Tuning a minibinder against an ABM domain protein

The target was an ABM domain-containing protein from Parvularculaceae, possibly one domain of a longer chain.

Target sequence: MKKTTALAIAVLIALAAAPCGRNEAQAAPAPTDAAHLIIVFHVSEDRLGDFLPIMTGVNEDMAGEEGFMNAVVYRDADDPLTFTLIEQWESRALHEAHYERIVEAGGWANILAMLTQAPVLRYNDKL

The site combined a helical stretch carrying acidic E96, E100 and E104 and nonpolar or aromatic Y99, V103, W108 and L112, a loop from L115 to P119, and a strand bearing R122. A 76-residue minibinder faced it with two helices.

Starting binder: SREEEEMEEFNELAFLSYKALFAVIEENPGNPEVGEEMMEKFNEMMIEVLRGEMSIEEFKEKFEELLEEAEELLSQ

Structure prediction before any mutation:
């Protein structure tokens, strides 16, 4: 017969309503503007063989991530150990949620183990 | 194995540490340069542990200092 759709859902307490990764209201661009990230990696020479497939596979590996739109990776033409990754996400909050998940799963530590220094990551507006 | 167990322990510690630092940064969004600097320091500490240059116990101590620094600088 009829279902009670009120699934309630209940809502939750958004304990993390404010702090973690849910800052769409003020920092989010207009709905048609994605979040744009630029990340610079400096890779250890002996780990380049492990790092390169991660960069060349990034679009395929992230295709199922909520909010992921596209990535482009560049390798510095004069320094083969420097990479610039440009990512587009539907919102900054969705990227922050993704980042939290890869830290939790140990994937960020795995990337960091291949680097010679902390990567620089910046959120940017598209002009 | 023991190495796998140590890595899992560090991954969990790193995740909890990340969440604590990120929460402080998000509560104080008015100075994004400071937040970026704190996250870079956090990632440098992670690299030091992963290279064997810092122990997990040293990481815990230095992270408490980093979090204190972040709270102080970002609340100004």

Every structure and every effect on binding described here was computed, not measured. Each variant was built on the working design, the best so far, and compared with it. All substitutions were in the binder.

1. F15A, in helix 1, was predicted to strengthen binding. The phenylalanine had lain against target E100, V103 and E104, and alanine kept the latter two. Nearby, binder Y18 gained hydrogen bonds to target Y99 and W108, suggesting that removing the ring let the helix settle better. This became the working design.

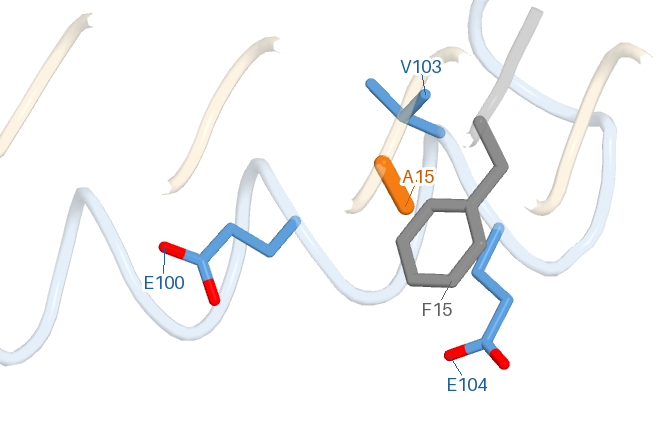
F15A near target E100, V103 and E104, with the old side chain gray, the new one orange and target residues blue. Throughout, dashed lines are the polar contacts of just the one model drawn; only those that persist from model to model count as bonds in the text.

2. A15Q was predicted to weaken binding greatly. No reliable bound arrangement emerged, perhaps because glutamine was too long for the space alanine occupied beside target V103 and E104.

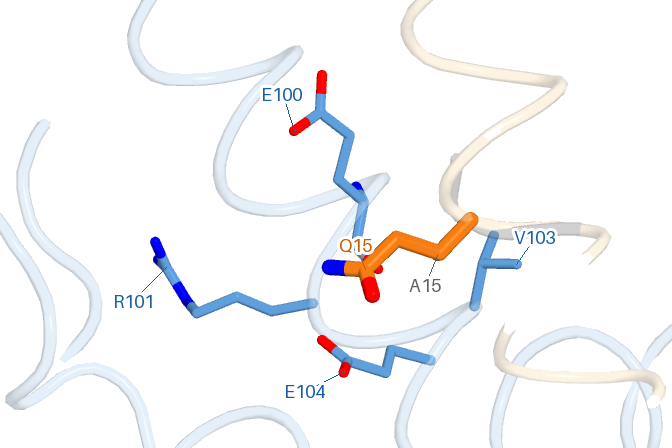
A15Q, overlaid on the earlier pose, near target E100, V103 and E104.

3. With A15L, predicted binding also weakened sharply. Leucine still touched target V103 and E104, but binder Y18 lost its hydrogen bonds to target Y99 and W108. Since polar and nonpolar replacements both fared poorly, size seemed the likelier constraint.

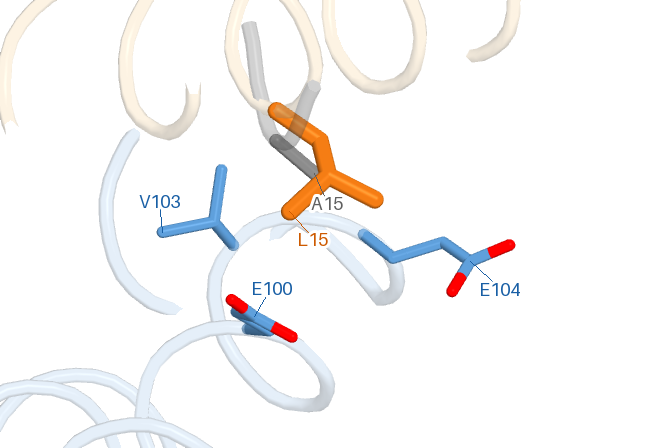
A15L beside target E100, V103 and E104.

4. Together, A15D, E26D and M46F were predicted to weaken binding severely, and the binder could not be placed with confidence. Aspartate brought negative charge near target E104, position 26 stayed acidic beside target E96, and a rigid ring replaced the helix 2 methionine against target W108 and L112. Any of these could have contributed.

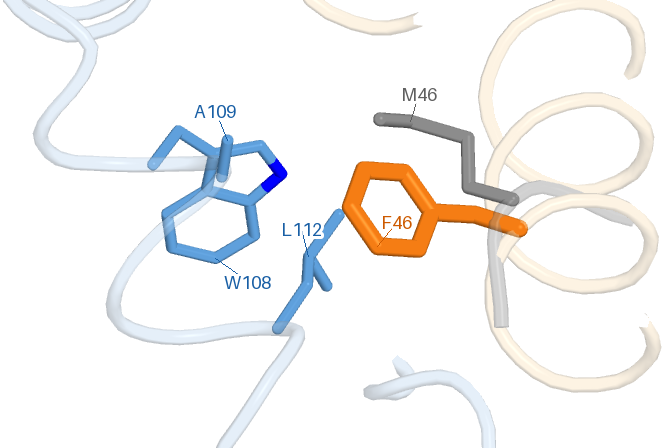
M46F with target W108, A109 and L112.

5. A14V, E36D and E44Q were predicted to make binding much weaker. In helix 2, D36 preserved the salt bridge to target R122, and Q44 hydrogen-bonded to the backbone of target A118. In helix 1, however, V14 lost alanine's glancing contact with target V103, and Y18 lost its hydrogen bonds. A disturbed helix 1 was a plausible but untested cause.

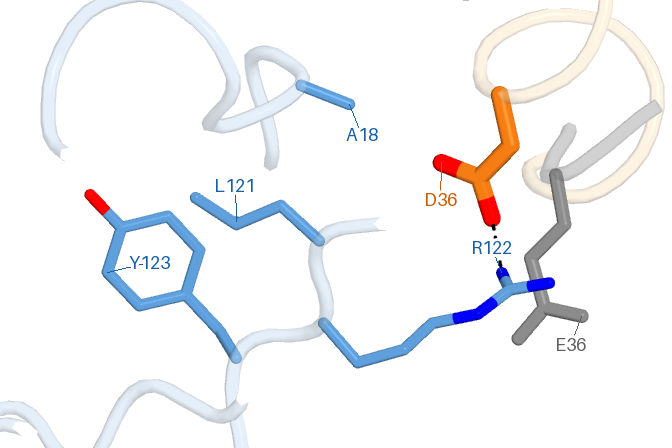
E36D near target L121, R122 and Y123.

6. E44K left predicted binding essentially unchanged and was not kept. Glutamate had rested on target A118, whereas lysine only grazed it in a shifted pose. Charge there seemed to matter little.

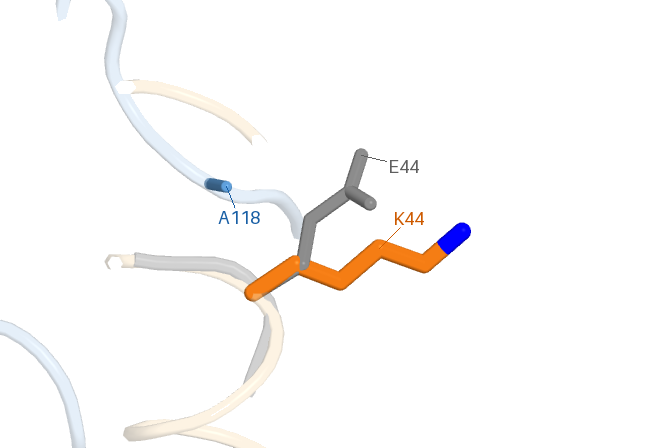
E44K near target A118, with the old binder overlaid on the new pose.

7. The combination of A15L, F22Y and M46N was predicted to weaken binding greatly, leaving no dependable pose. It added a hydroxyl to the ring lying on target E96, Y99 and E100, and put a polar amide against target W108 and L112. A15L had been costly alone, so the other substitutions could not be judged.

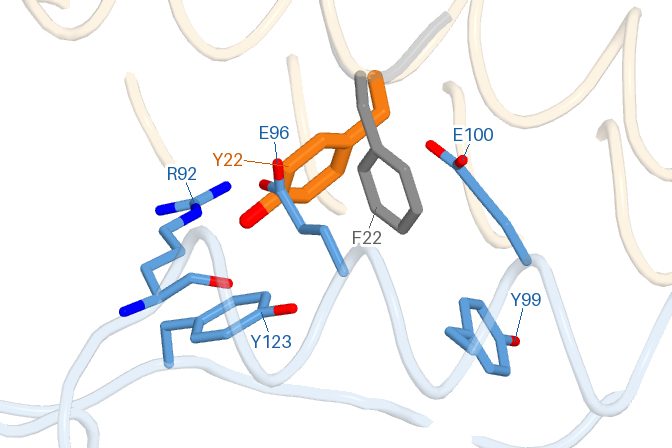
F22Y, overlaid on the earlier pose, near target E96, Y99 and E100.

8. N11K, K19R and E26N, all in helix 1, were predicted to weaken binding. The pose moved, with R19 forming a salt bridge to target E104 and N26 a hydrogen bond to target E100. Yet K11 lost asparagine's hold on target E104 and G106, and A15 left target V103 and E104. The new polar contacts apparently did not repay the lost fit.

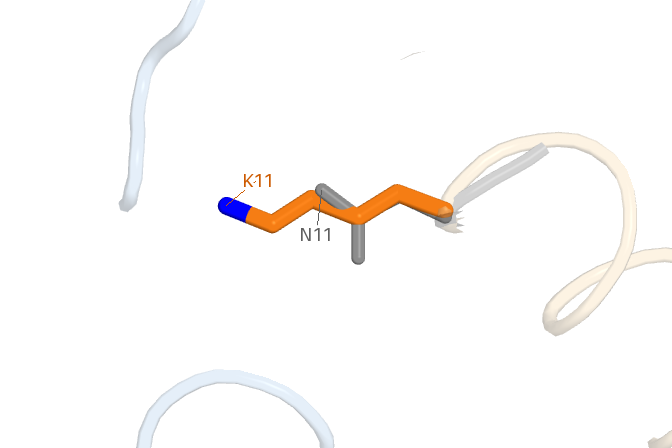
N11K, with the old binder overlaid on the new pose and no target residue close enough to draw.

9. For N11T alone, the prediction was far weaker binding. Threonine lost target E104 and only brushed G106, while binder Y18 again gave up its hydrogen bonds. Asparagine's unbranched base may have suited this junction of helix and loop better.

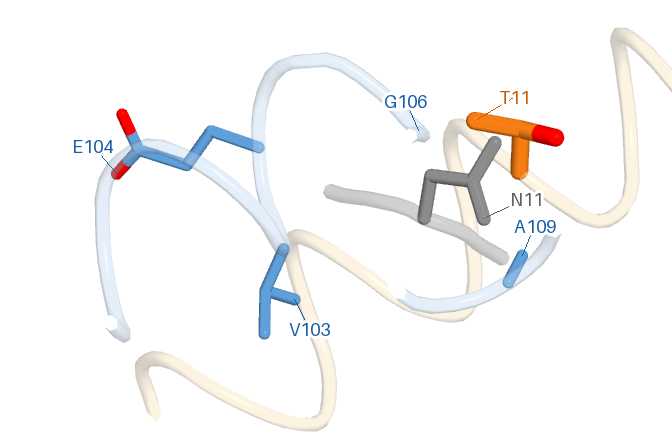
N11T near target V103, E104 and G106.

10. N43F, in helix 2, was predicted to weaken binding drastically. Asparagine had hydrogen-bonded to target W108 and touched P119. Phenylalanine, bulkier and unable to make that bond, yielded no trustworthy pose.

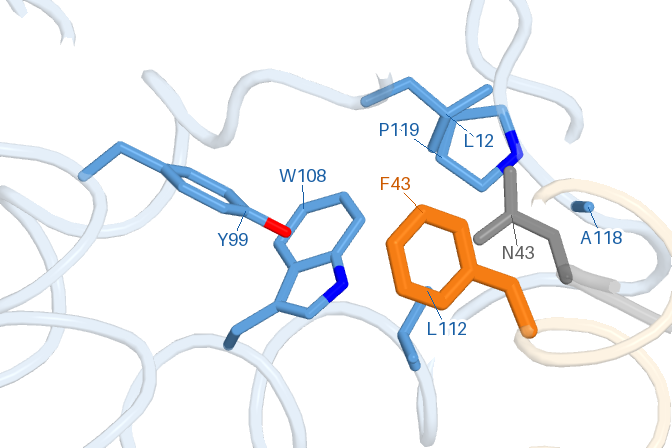
N43F among target Y99, W108, L112 and P119.

11. The smaller N43S was likewise predicted to weaken binding greatly. Serine only skimmed target Y99, L112, A118 and P119, and the bond to W108 was gone. The position seemed to need both polarity and asparagine's reach.

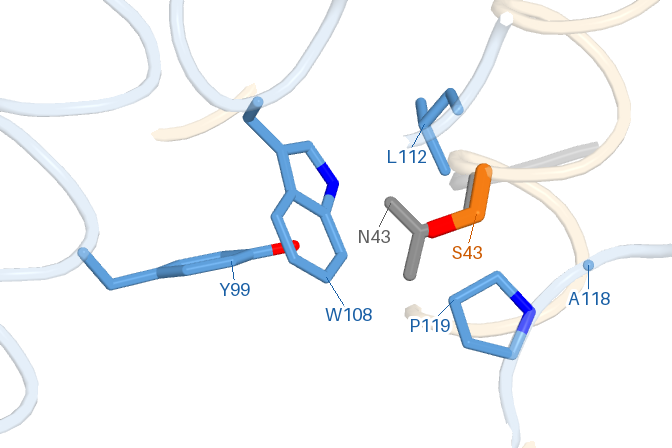
N43S among target Y99, W108, L112, A118 and P119.

12. M46T was predicted to weaken binding steeply, and no convincing complex formed. Short, branched threonine probably could not cover target W108 and L112 as flexible methionine had.

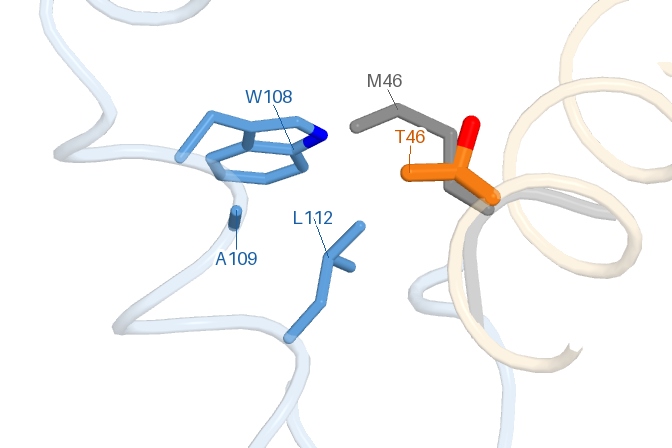
M46T, overlaid on the earlier pose, near target W108, A109 and L112.

13. On its own, E26N was predicted to strengthen binding. Glutamate had held a negative charge close to target E96, whereas neutral asparagine hydrogen-bonded to it, apparently trading repulsion for attraction. Its companions in variant 8 may have masked this benefit. E26N joined F15A in the working design.

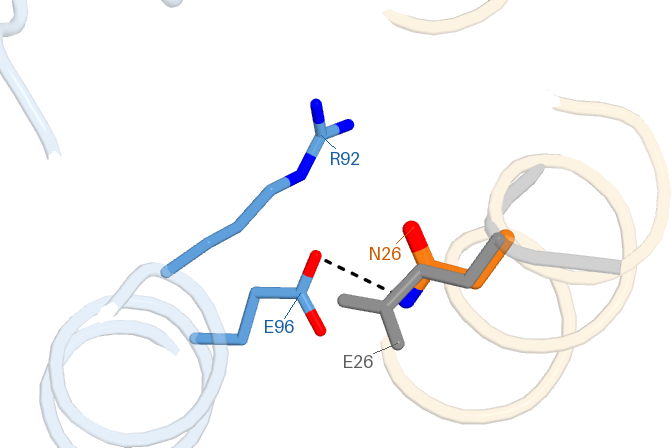
E26N near target R92 and E96.

14. K19R, F22M and E36D together were predicted to strengthen binding. Arginine added a salt bridge to target E100, which lysine had merely touched. M22 kept only E96 of phenylalanine's target contacts, and D36 still paired with target R122. Binder N43 gained a hydrogen bond to target Y99, while Y18 lost its bond to W108, so that bond was evidently dispensable. No single substitution could be credited, and all three were carried forward.

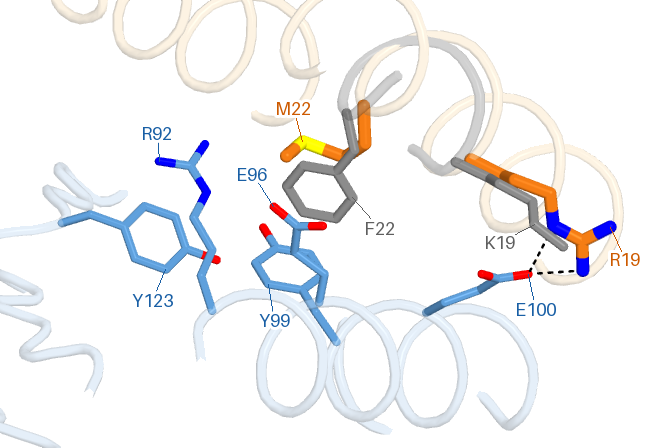
F22M and K19R near target E96, Y99 and E100.

15. N11I, I25T and L50H were predicted to weaken binding greatly, with no reliable placement of the binder. I25 had only grazed target R92. The likelier culprits were another branched residue beside target E104 and G106, or polar histidine where leucine had covered target A109 and L112.

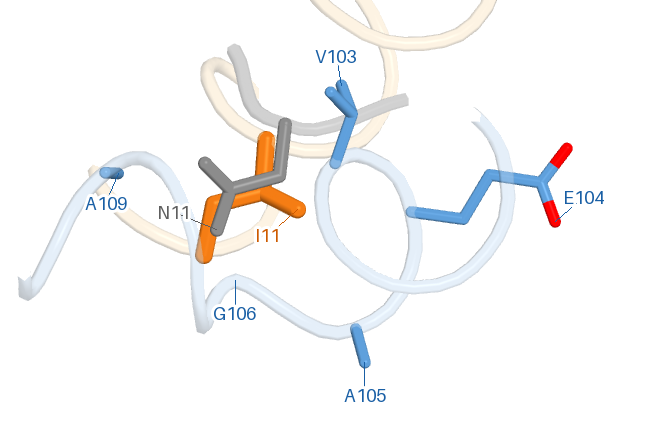
N11I near target V103, E104 and G106.

16. R19K, D36Y and E44Q made no appreciable difference to predicted binding. The salt bridges from positions 19 and 36 disappeared, and position 44 remained marginal. However, Y36 lay against target R122 and hydrogen-bonded to the backbone of target Y123, while binder E33 took up a salt bridge with R122. Gains may have offset losses, and the working design stood.

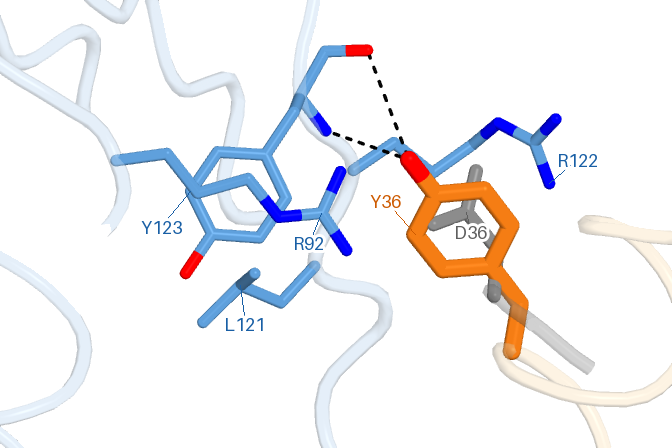
D36Y near target L121, R122 and Y123.

17. Retried on the current working design, M46T was predicted to weaken binding, though less severely than before. Threonine retained target L112 but lost W108, and binder I47 slipped off target Q117. This again suggested that methionine's length mattered.

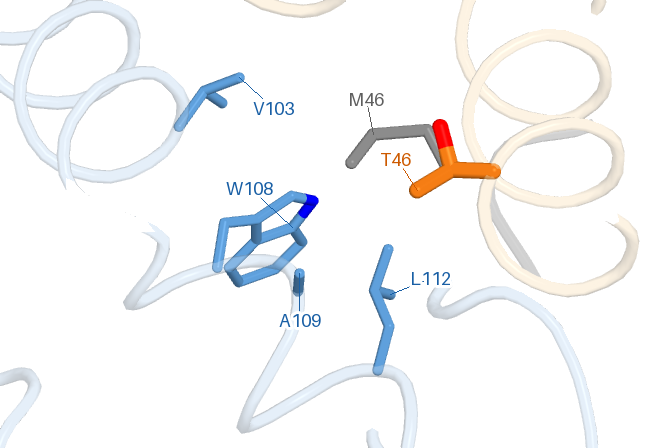
M46T near target W108, A109 and L112.

18. With A15Y, Y18R and I47L, binding was predicted to weaken profoundly, and no credible pose remained. A ring returned to position 15, arginine replaced the tyrosine lying on target Y99 and E100, and leucine changed the shape facing target L112, Q117 and A118. Crowding at position 15 fitted earlier results but was not isolated here.

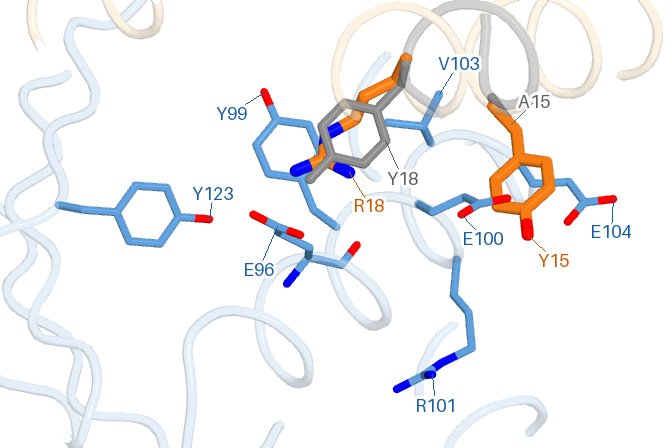
Y18R and A15Y, overlaid on the earlier pose, near target Y99, E100, V103 and E104.

19. M7L had no clear effect on predicted binding and was not adopted. Neither side chain at this helix 1 position made lasting contact with the target.

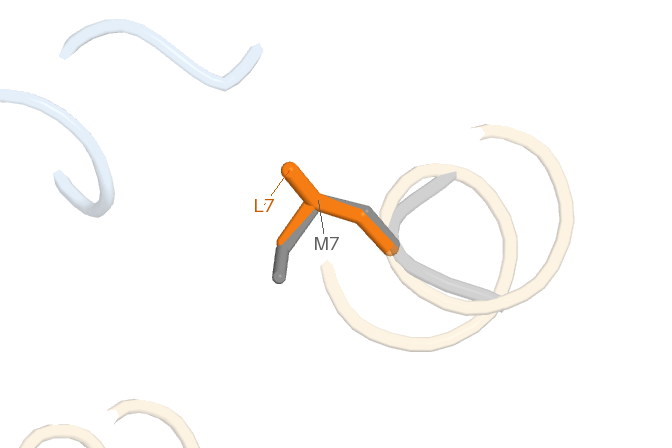
M7L, with the old binder overlaid on the new pose and no target residue close enough to draw.

The best design overall was variant 14, carrying F15A, K19R, F22M, E26N and E36D. It was predicted to bind far more strongly than the starting binder, with a confidently modelled interface.

Final binder: SREEEEMEEFNELAALSYRALMAVINENPGNPEVGDEMMEKFNEMMIEVLRGEMSIEEFKEKFEELLEEAEELLSQ

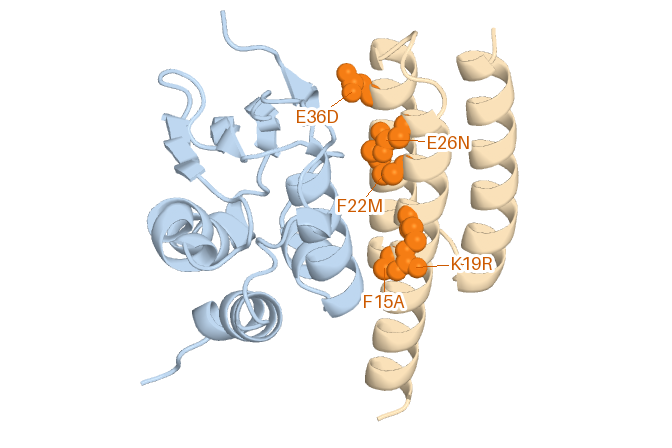
The final complex, with the target pale blue, the binder pale orange and side chains that differ from the start as orange spheres.

Along helix 1, the predictions favored asparagine at 11 beside target E104 and G106, a small alanine at 15 against target V103, and a neutral hydrogen-bonding residue at 26 beside target E96. Binder Y18 lay on target Y99 and E100 but was never changed alone. The best design also paired R19 with target E100 and D36 with target R122, although those salt bridges appeared replaceable.

Along helix 2, the predictions favored asparagine at 43, reaching target Y99 and W108, and a long nonpolar methionine at 46 over target W108 and L112. Binder I47 and L50 extended that nonpolar cover, though neither was tested alone. Positions 7 and 44 tolerated the single substitutions tried. The changes to avoid were bulk at 15, branching at 11, negative charge at 26, loss of the amide at 43 and a short polar side chain at 46.